Client: Which surface of the target, a bacterial 4a-hydroxytetrahydrobiopterin dehydratase, does this antibody Fv cover?

Consultant: A mostly helical face, where leucines lie among charged and polar side chains. All structures and outcomes here are computed predictions, and none comes from an assay.

Client: I number sequentially along each chain. The target is: MQWNEKDKSISKTFEFNSYLDGIDFVNEIANLAEQENHHPDITIGYCKVTITLTTHDAGEITEKDYRLAKLIDDLRG

The starting binder is: VH: DVKLVESGGGLVKLGGSLKLSCAASGFSSNVLLLSWVRQTPEKRLELVATIYDDGFILYHPDTMKGRFTISRDNAKNTLYLQMSSLKSEDTALYYCARLKASLGFGFDYWGQGTTLTVSS VL: DVVMTQTPLSLPVSLGDPASISCRSSQSLVLSNGNTRLHWYLQKPGQSPKLLIYKVSERASGVPDKFSGSGSGTDFTLKISRVEAEDQGVYFCSQALQFPITFGGGTKLEIK

Computed backbone of the complex, before any changes:
Amino acid sequence: MQWNEKDKSISKTFEFNSYLDGIDFVNEIANLAEQENHHPDITIGYCKVTITLTTHDAGEITEKDYRLAKLIDDLRG
Amino acid sequence: DVKLVESGGGLVKLGGSLKLSCAASGFSSNVLLLSWVRQTPEKRLELVATIYDDGFILYHPDTMKGRFTISRDNAKNTLYLQMSSLKSEDTALYYCARLKASLGFGFDYWGQGTTLTVSS
Amino acid sequence: DVVMTQTPLSLPVSLGDPASISCRSSQSLVLSNGNTRLHWYLQKPGQSPKLLIYKVSERASGVPDKFSGSGSGTDFTLKISRVEAEDQGVYFCSQALQFPITFGGGTKLEIK
């Protein structure tokens, strides 16, 4: 349930009851990313979605990463 | 039980100042986004400001010309609106409301509101 | 700012009849994935607004299925299949495509 920090990034894996629920979540994250002009790396597994955030221009974690992470958590509940 | 309870409203003269408060209670998890929304005497709803749980201001309109400052204290679960240089158009019922990303940025909980009346 | 325009401003309805409220936005509310951040609120007499419909057609928790929303792009409709006394109040549409979130001027629904 918490974002793990390592290698100048934060990441979290979300689990779903179905594969398509994970895809819907990815689409919602895409909308947030465009709104905030800040885009995560997304890995889609079977009923799992892993989100990795870093600020590429800075080469490190910034407040943009933490704010988008909070919005992504807020999508779930 | 989830509650948002506004307070601090009243009658204030033109150019005066007032601080509104909103106590949040009963939420099972962190309240990420809180807003002040006002309803004018003409019944129009207007977003006043929106703030993150960490104090970062998501929205603050230039039309208030820096007269209003939103803040919050998570230790007290309280949202604030500091208002100064009050004008007649600031007369309204001020609501505290929770904004949720999962609802497409809809307001799912509202307080009862606190009334500000600005008189000459 | 996105301007939201509601019609009618006043809607007298006979008990048990259907009702329909229109909302139009000054620009398209459709996001790139097809989702639309258009919401409806009901403010009953003497109460604060309450979320009724979100994302065009999704009913908020506890909202009966007599309320339905539809529309796309710039034109949206809230329908009530059978109006009852407890449905009286002011209905607001709202967009959350971009900040500031803006509201329509409201439609007052009354039993005539």

The first step substitutes L to D at position 32 and K to H at position 100, both heavy-chain. Would that disrupt binding?

Consultant: Yes, predicted binding is severely disrupted. In the starting design, heavy-chain L32 in CDR-H1 rests against target K70, L71 and D74. Heavy-chain K100 in CDR-H3 forms a salt bridge with D74 and a hydrogen bond to the target's G77 backbone. The variant has no reliable placement, and the two substitutions cannot be judged separately.

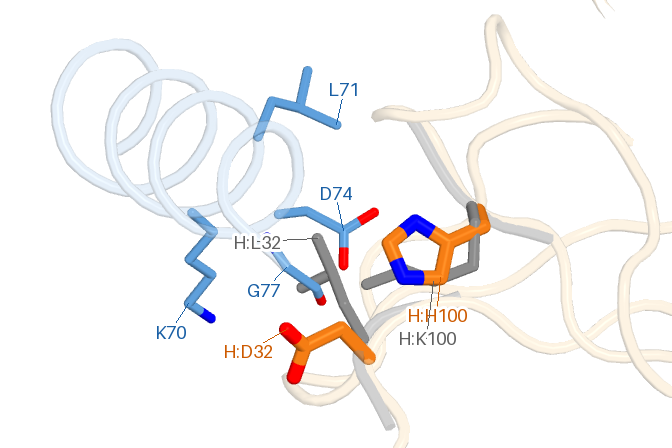
Heavy-chain L to D at 32 and K to H at 100, overlaid on the earlier pose, with old side chains gray, new ones orange and target K70, L71, D74 and G77 blue. These views use one predicted model apiece and draw its polar contacts as dashes; a bond that most other predictions lack is treated as absent in the text.

Client: Does heavy-chain F to D at position 56 weaken or strengthen the association?

Consultant: It is predicted to weaken it. This CDR-H2 phenylalanine lies against target R67, and aspartate forms a salt bridge there instead. An exposed ion pair, competing with water, is probably a poor trade for a broad ring against arginine.

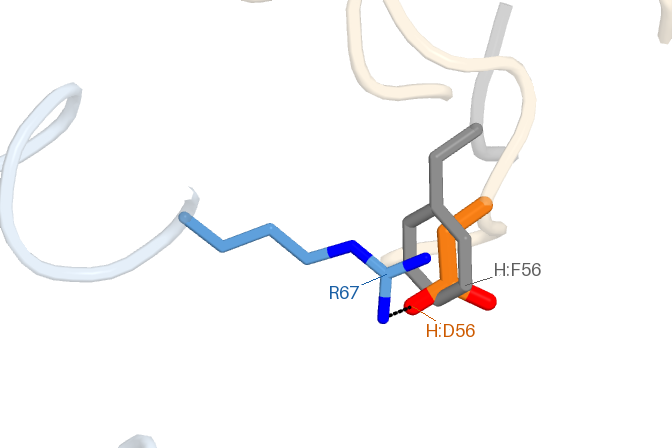
Heavy-chain F to D at 56, with target R67.

Client: Might heavy-chain F to D at position 56, together with K to Y at position 100, make a weaker binder?

Consultant: Yes, a far weaker one in the predictions. The ring on target R67 and the charge facing D74 are both removed, and no dependable complex emerges. The aspartate alone costs less, so tyrosine seems to add to the damage in this setting.

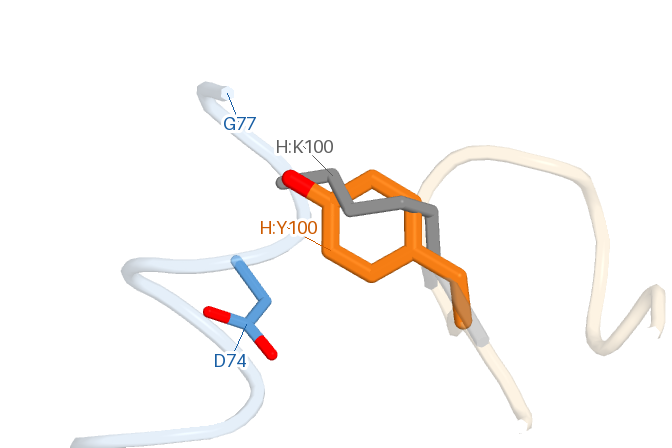
Heavy-chain K to Y at 100, with target D74 and G77.

Client: Would heavy-chain L to I at position 32 and F to W at position 105 tighten or loosen the grip?

Consultant: Loosen it, as modelled. Heavy-chain F105 in CDR-H3 touches target L32, Q35 and L71, and both new side chains lose L71. Heavy-chain A101 also lets go of target D74, although heavy-chain Y52 and S102 gain hydrogen bonds to target E36 and D74, respectively. Those apparently do not repay the lost packing.

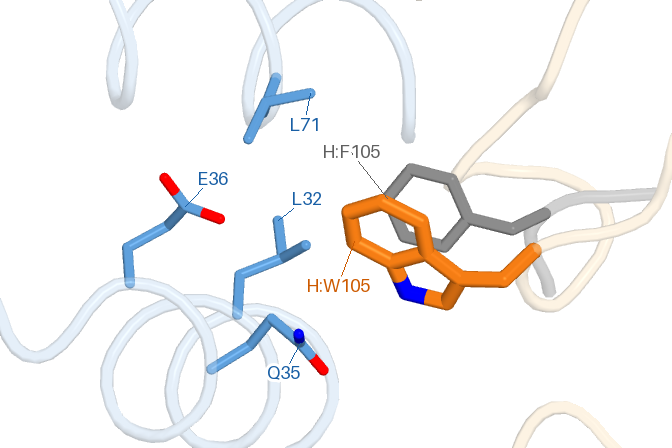
Heavy-chain F to W at 105, with target L32, Q35, E36 and L71.

Client: In what direction, if any, would heavy-chain L to D at position 32 alone move binding?

Consultant: Steeply downward, by prediction, with no trustworthy pose. This substitution therefore suffices to explain the first step. It probably puts a carboxylate against the target's nonpolar L71 and like-charged D74, a cost that nearby K70 cannot offset.

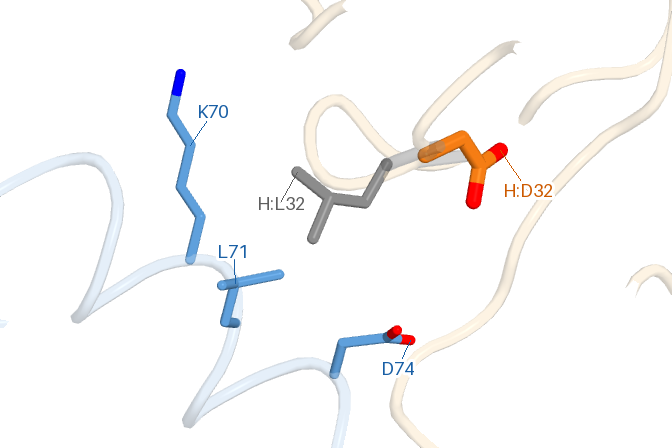
Heavy-chain L to D at 32, with target K70, L71 and D74.

Client: How is the favourability of binding affected by heavy-chain F to Q at position 56 and light-chain R to S at position 37?

Consultant: It is expected to go down. Glutamine hydrogen-bonds to target E63 but abandons R67. In CDR-L1, serine loses the arginine's hydrogen bond to target Q35, while light-chain S32 and N35 lose theirs to target N31 and E28. Either substitution could be responsible.

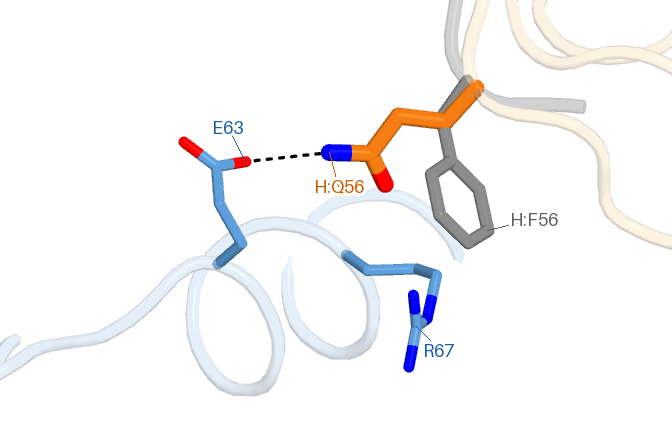
Heavy-chain F to Q at 56, with target E63 and R67.

Client: Would heavy-chain Y to L at position 52 and K to S at position 100 disrupt binding?

Consultant: Yes, the predicted disruption is large. Heavy-chain Y52 in CDR-H2 covers target R67 and L71. Leucine lacks its flat face, and serine is too short and neutral to replace the salt bridge to target D74. The pose becomes too uncertain to say which matters more.

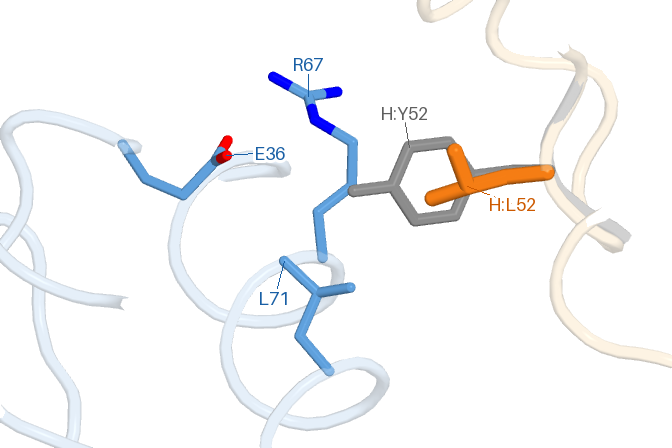
Heavy-chain Y to L at 52, overlaid on the earlier pose, with target E36, R67 and L71.

Client: Do heavy-chain Y to W at position 52 and S to N at position 102 weaken or strengthen the association?

Consultant: They greatly weaken the computed association. Both enlarge side chains that already touch the target, one at R67 and L71, the other, from CDR-H3, at L75. Crowding is plausible, but there is no credible pose to confirm it.

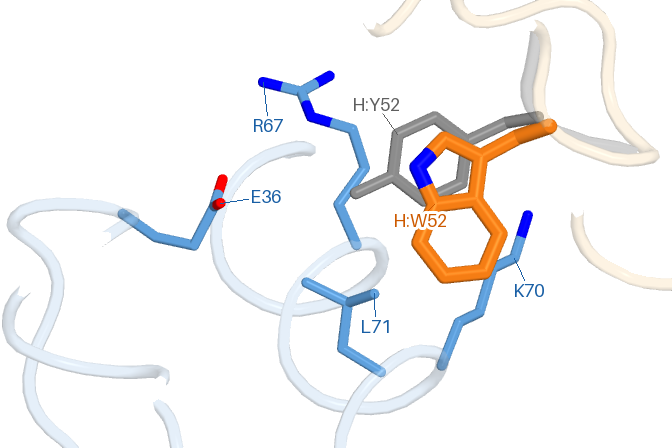
Heavy-chain Y to W at 52, overlaid on the earlier pose, with target E36, R67, K70 and L71.

Client: I wonder whether heavy-chain L to I at position 32 and K to Q at position 100 make a weaker binder.

Consultant: Yes, a much weaker predicted binder, without a settled position on the target. This isoleucine still allows a complex when paired with heavy-chain W105, which casts suspicion on glutamine, unable to form a salt bridge with target D74. Neither substitution is isolated, though.

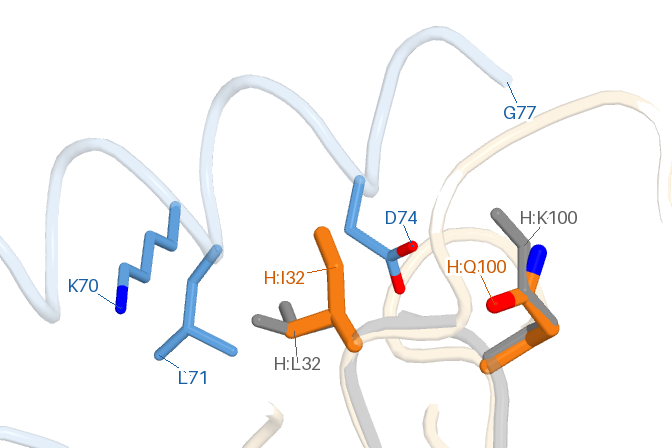
Heavy-chain L to I at 32 and K to Q at 100, overlaid on the earlier pose, with target K70, L71, D74 and G77.

Client: Would heavy-chain K to R at position 100 and light-chain P to Q at position 100 tighten or loosen the grip?

Consultant: Neither, the predictions suggest. Arginine keeps the salt bridge to target D74 but drops the bond to G77. The light-chain position, in CDR-L3, has no lasting target contact either way, and small gains and losses elsewhere seem to balance.

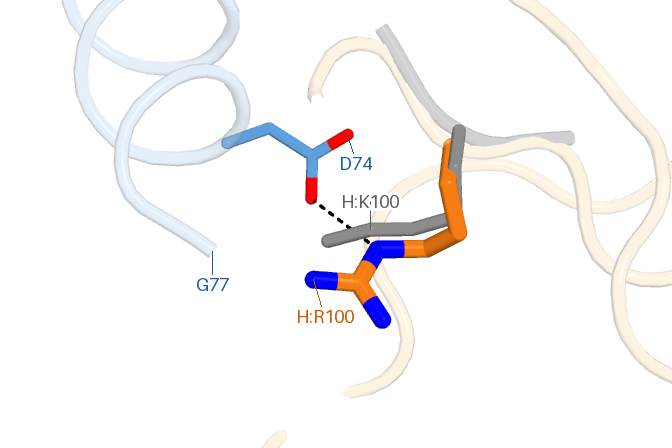
Heavy-chain K to R at 100, with target D74 and G77.

Client: Which way, if any, would heavy-chain S to F at position 102 move binding?

Consultant: Sharply downward, as computed. Serine sits against target L75, which might seem to invite a hydrophobic partner, yet phenylalanine yields no convincing complex. I infer that there is little room here. The starting design remains the best design so far.

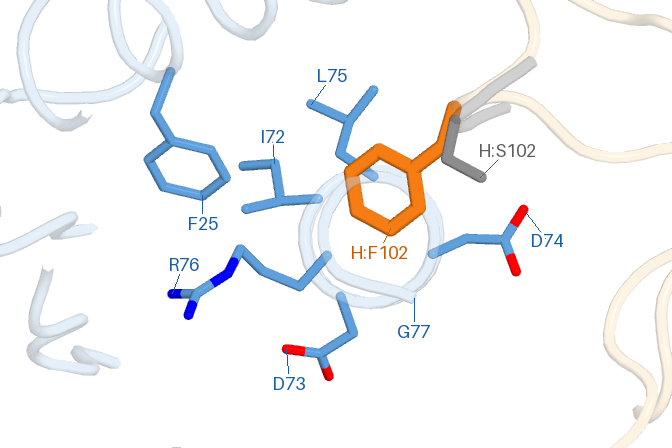
Heavy-chain S to F at 102, overlaid on the earlier pose, with target F25 and I72 through G77.

Client: How does heavy-chain A to V at position 101 affect the favourability of binding?

Consultant: It is predicted to go up. This CDR-H3 alanine contacts only target D74. Valine preserves that contact, including its backbone hydrogen bond, and also reaches target L32 and L75. Its extra methyl groups probably fill a small hydrophobic gap. This becomes the best design so far.

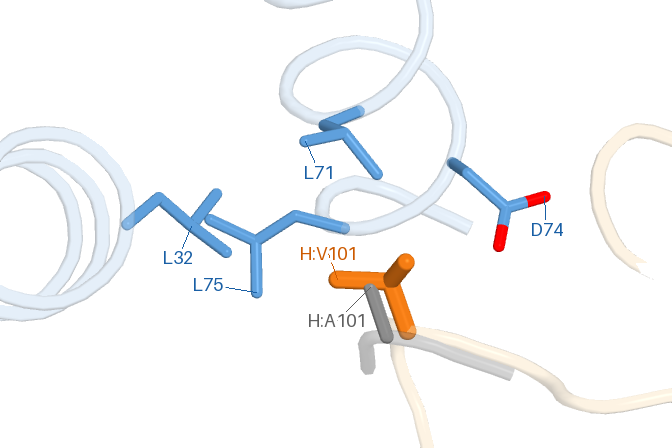
Heavy-chain A to V at 101, with target L32, L71, D74 and L75.

Client: On that design, would heavy-chain F to Y at position 56 and L to Y at position 58 disrupt binding?

Consultant: No, they enhance predicted binding. Heavy-chain Y56 keeps a ring on target R67 and adds E63. Heavy-chain L58 in CDR-H2 has no regular partner, whereas tyrosine hydrogen-bonds to target Q35 and E36 and leans on E36 and L71. That added reach may explain the gain, though the substitutions arrive together. Both carry forward.

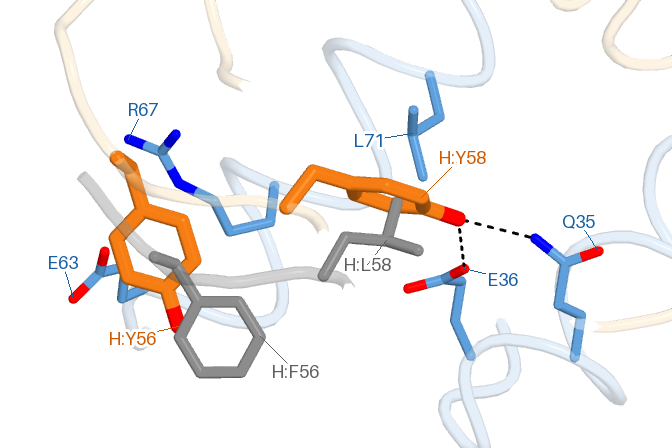
Heavy-chain L to Y at 58 and F to Y at 56, with target Q35, E36, E63, R67 and L71.

Client: Do heavy-chain Y to F at position 52 and K to R at position 100 weaken or strengthen the association?

Consultant: Neither, in the models. Phenylalanine touches target R67, K70 and L71 just as tyrosine does in the best design so far, suggesting that the hydroxyl is dispensable. Arginine again keeps the salt bridge to target D74. The pair is not adopted.

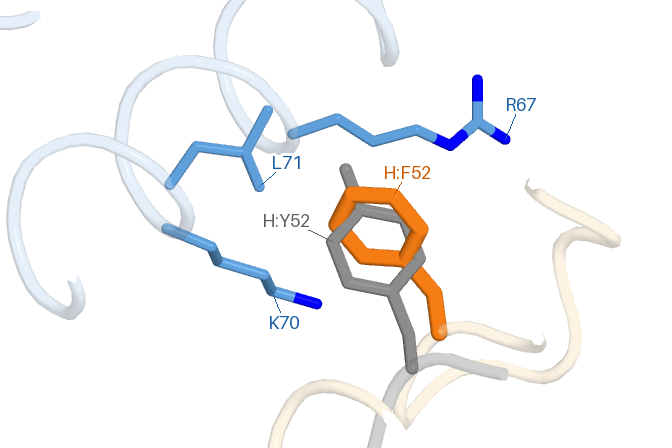
Heavy-chain Y to F at 52, with target R67, K70 and L71.

Client: Could heavy-chain Y to F at position 52, with light-chain N to Y at position 33, make a weaker binder?

Consultant: Not weaker; it is predicted to be stronger. Light-chain N33 in CDR-L1 by now only grazes target N27, A30 and N31, while tyrosine settles against N27 and A30. Heavy-chain F52 holds target R67 and L71, and heavy-chain D54 regains a salt bridge to K70. The previous step hints that the light-chain ring supplies the gain, without proving it. Both join the best design so far.

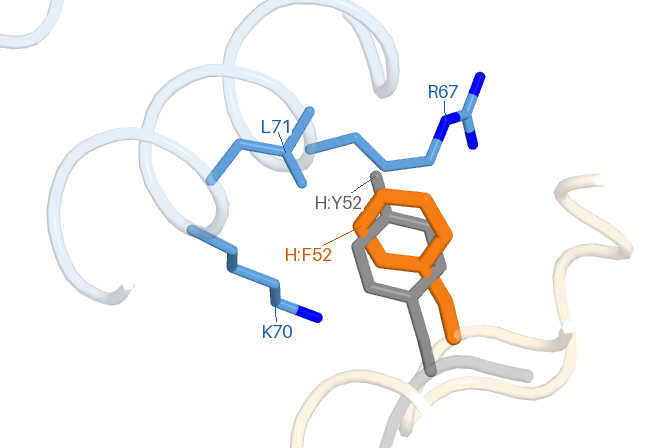
Heavy-chain Y to F at 52, with target R67, K70 and L71.

Client: Would heavy-chain K to Y at position 100 and light-chain Y to M at position 33 tighten or loosen the grip?

Consultant: Likely neither; predicted binding is about level, and the pair is not kept. Tyrosine lies against target D74 without a salt bridge. Methionine keeps target N27, loses A30 and makes a backbone hydrogen bond with N31, while heavy-chain S102 gains a bond to the target's L75 backbone. So the charge at heavy-chain 100 is not indispensable, perhaps because this design has more support elsewhere.

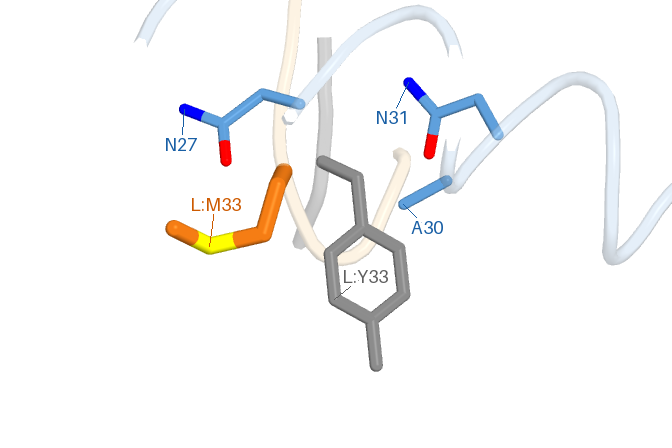
Light-chain Y to M at 33, with target N27, A30 and N31.

Client: In what direction would heavy-chain F to I at position 52 and Y to L at position 58 move binding?

Consultant: Downward, according to the predictions. Isoleucine keeps target R67 but loses L71, which heavy-chain L33 picks up. Leucine at 58 merely brushes target E36, with no hydroxyl to bond to it or Q35, and heavy-chain D54 loses its salt bridge to K70. The rings seem to suit this surface better, though their separate shares are unknown.

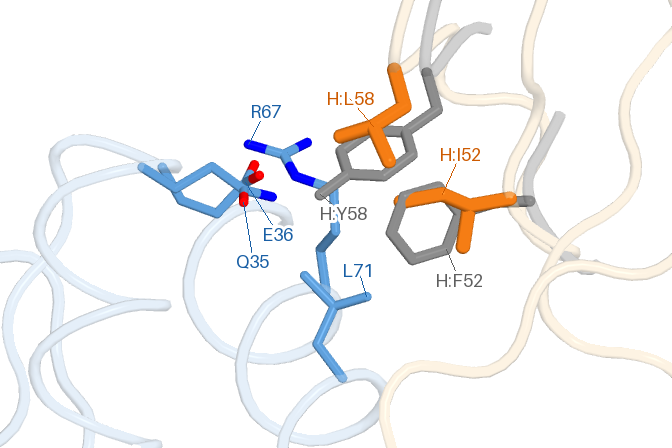
Heavy-chain F to I at 52 and Y to L at 58, with target Q35, E36, R67 and L71.

Client: Which design is best overall?

Consultant: The one carrying heavy-chain F52, Y56, Y58 and V101 with light-chain Y33. It is predicted to bind far better than the start, with a confidently modelled interface.

Its sequence is: VH: DVKLVESGGGLVKLGGSLKLSCAASGFSSNVLLLSWVRQTPEKRLELVATIFDDGYIYYHPDTMKGRFTISRDNAKNTLYLQMSSLKSEDTALYYCARLKVSLGFGFDYWGQGTTLTVSS VL: DVVMTQTPLSLPVSLGDPASISCRSSQSLVLSYGNTRLHWYLQKPGQSPKLLIYKVSERASGVPDKFSGSGSGTDFTLKISRVEAEDQGVYFCSQALQFPITFGGGTKLEIK

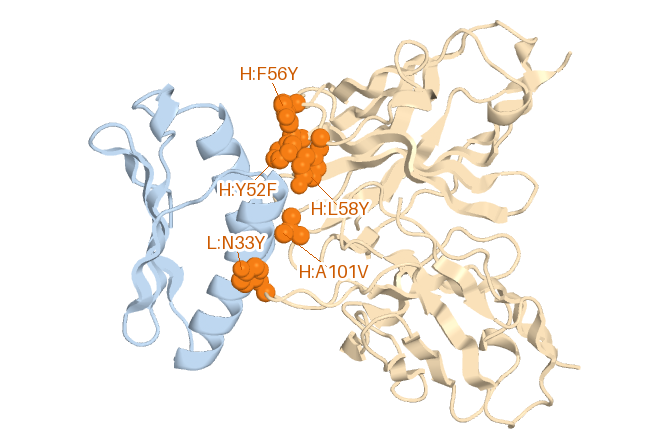
The whole final complex, with the target pale blue, the binder pale orange and side chains that differ from the start as orange spheres.

Client: What does this target want from a binder?

Consultant: The predictions favor nonpolar contact with its leucines L32, L71 and L75, supplied by heavy-chain L32, V101 and F105, with a small residue at heavy-chain 102. They favor phenylalanine or tyrosine at heavy-chain 52 and 56 against target R67, and tyrosine at heavy-chain 58 for target Q35 and E36.

Around these, the best model pairs heavy-chain D53 and D54 with target K70, and heavy-chain K100 with D74. Lysine or arginine is the safer choice at 100, although tyrosine is tolerated in one improved setting. Light-chain Y33 covers target N27 and A30, with methionine a possible alternative, while light-chain N35 and R37 hydrogen-bond to target E28 and Q35.

The clearest things to avoid are aspartate at heavy-chain 32 or 56 and a bulky ring at heavy-chain 102. On this surface, the predictions generally favor keeping close packing over trading it for a new polar bond.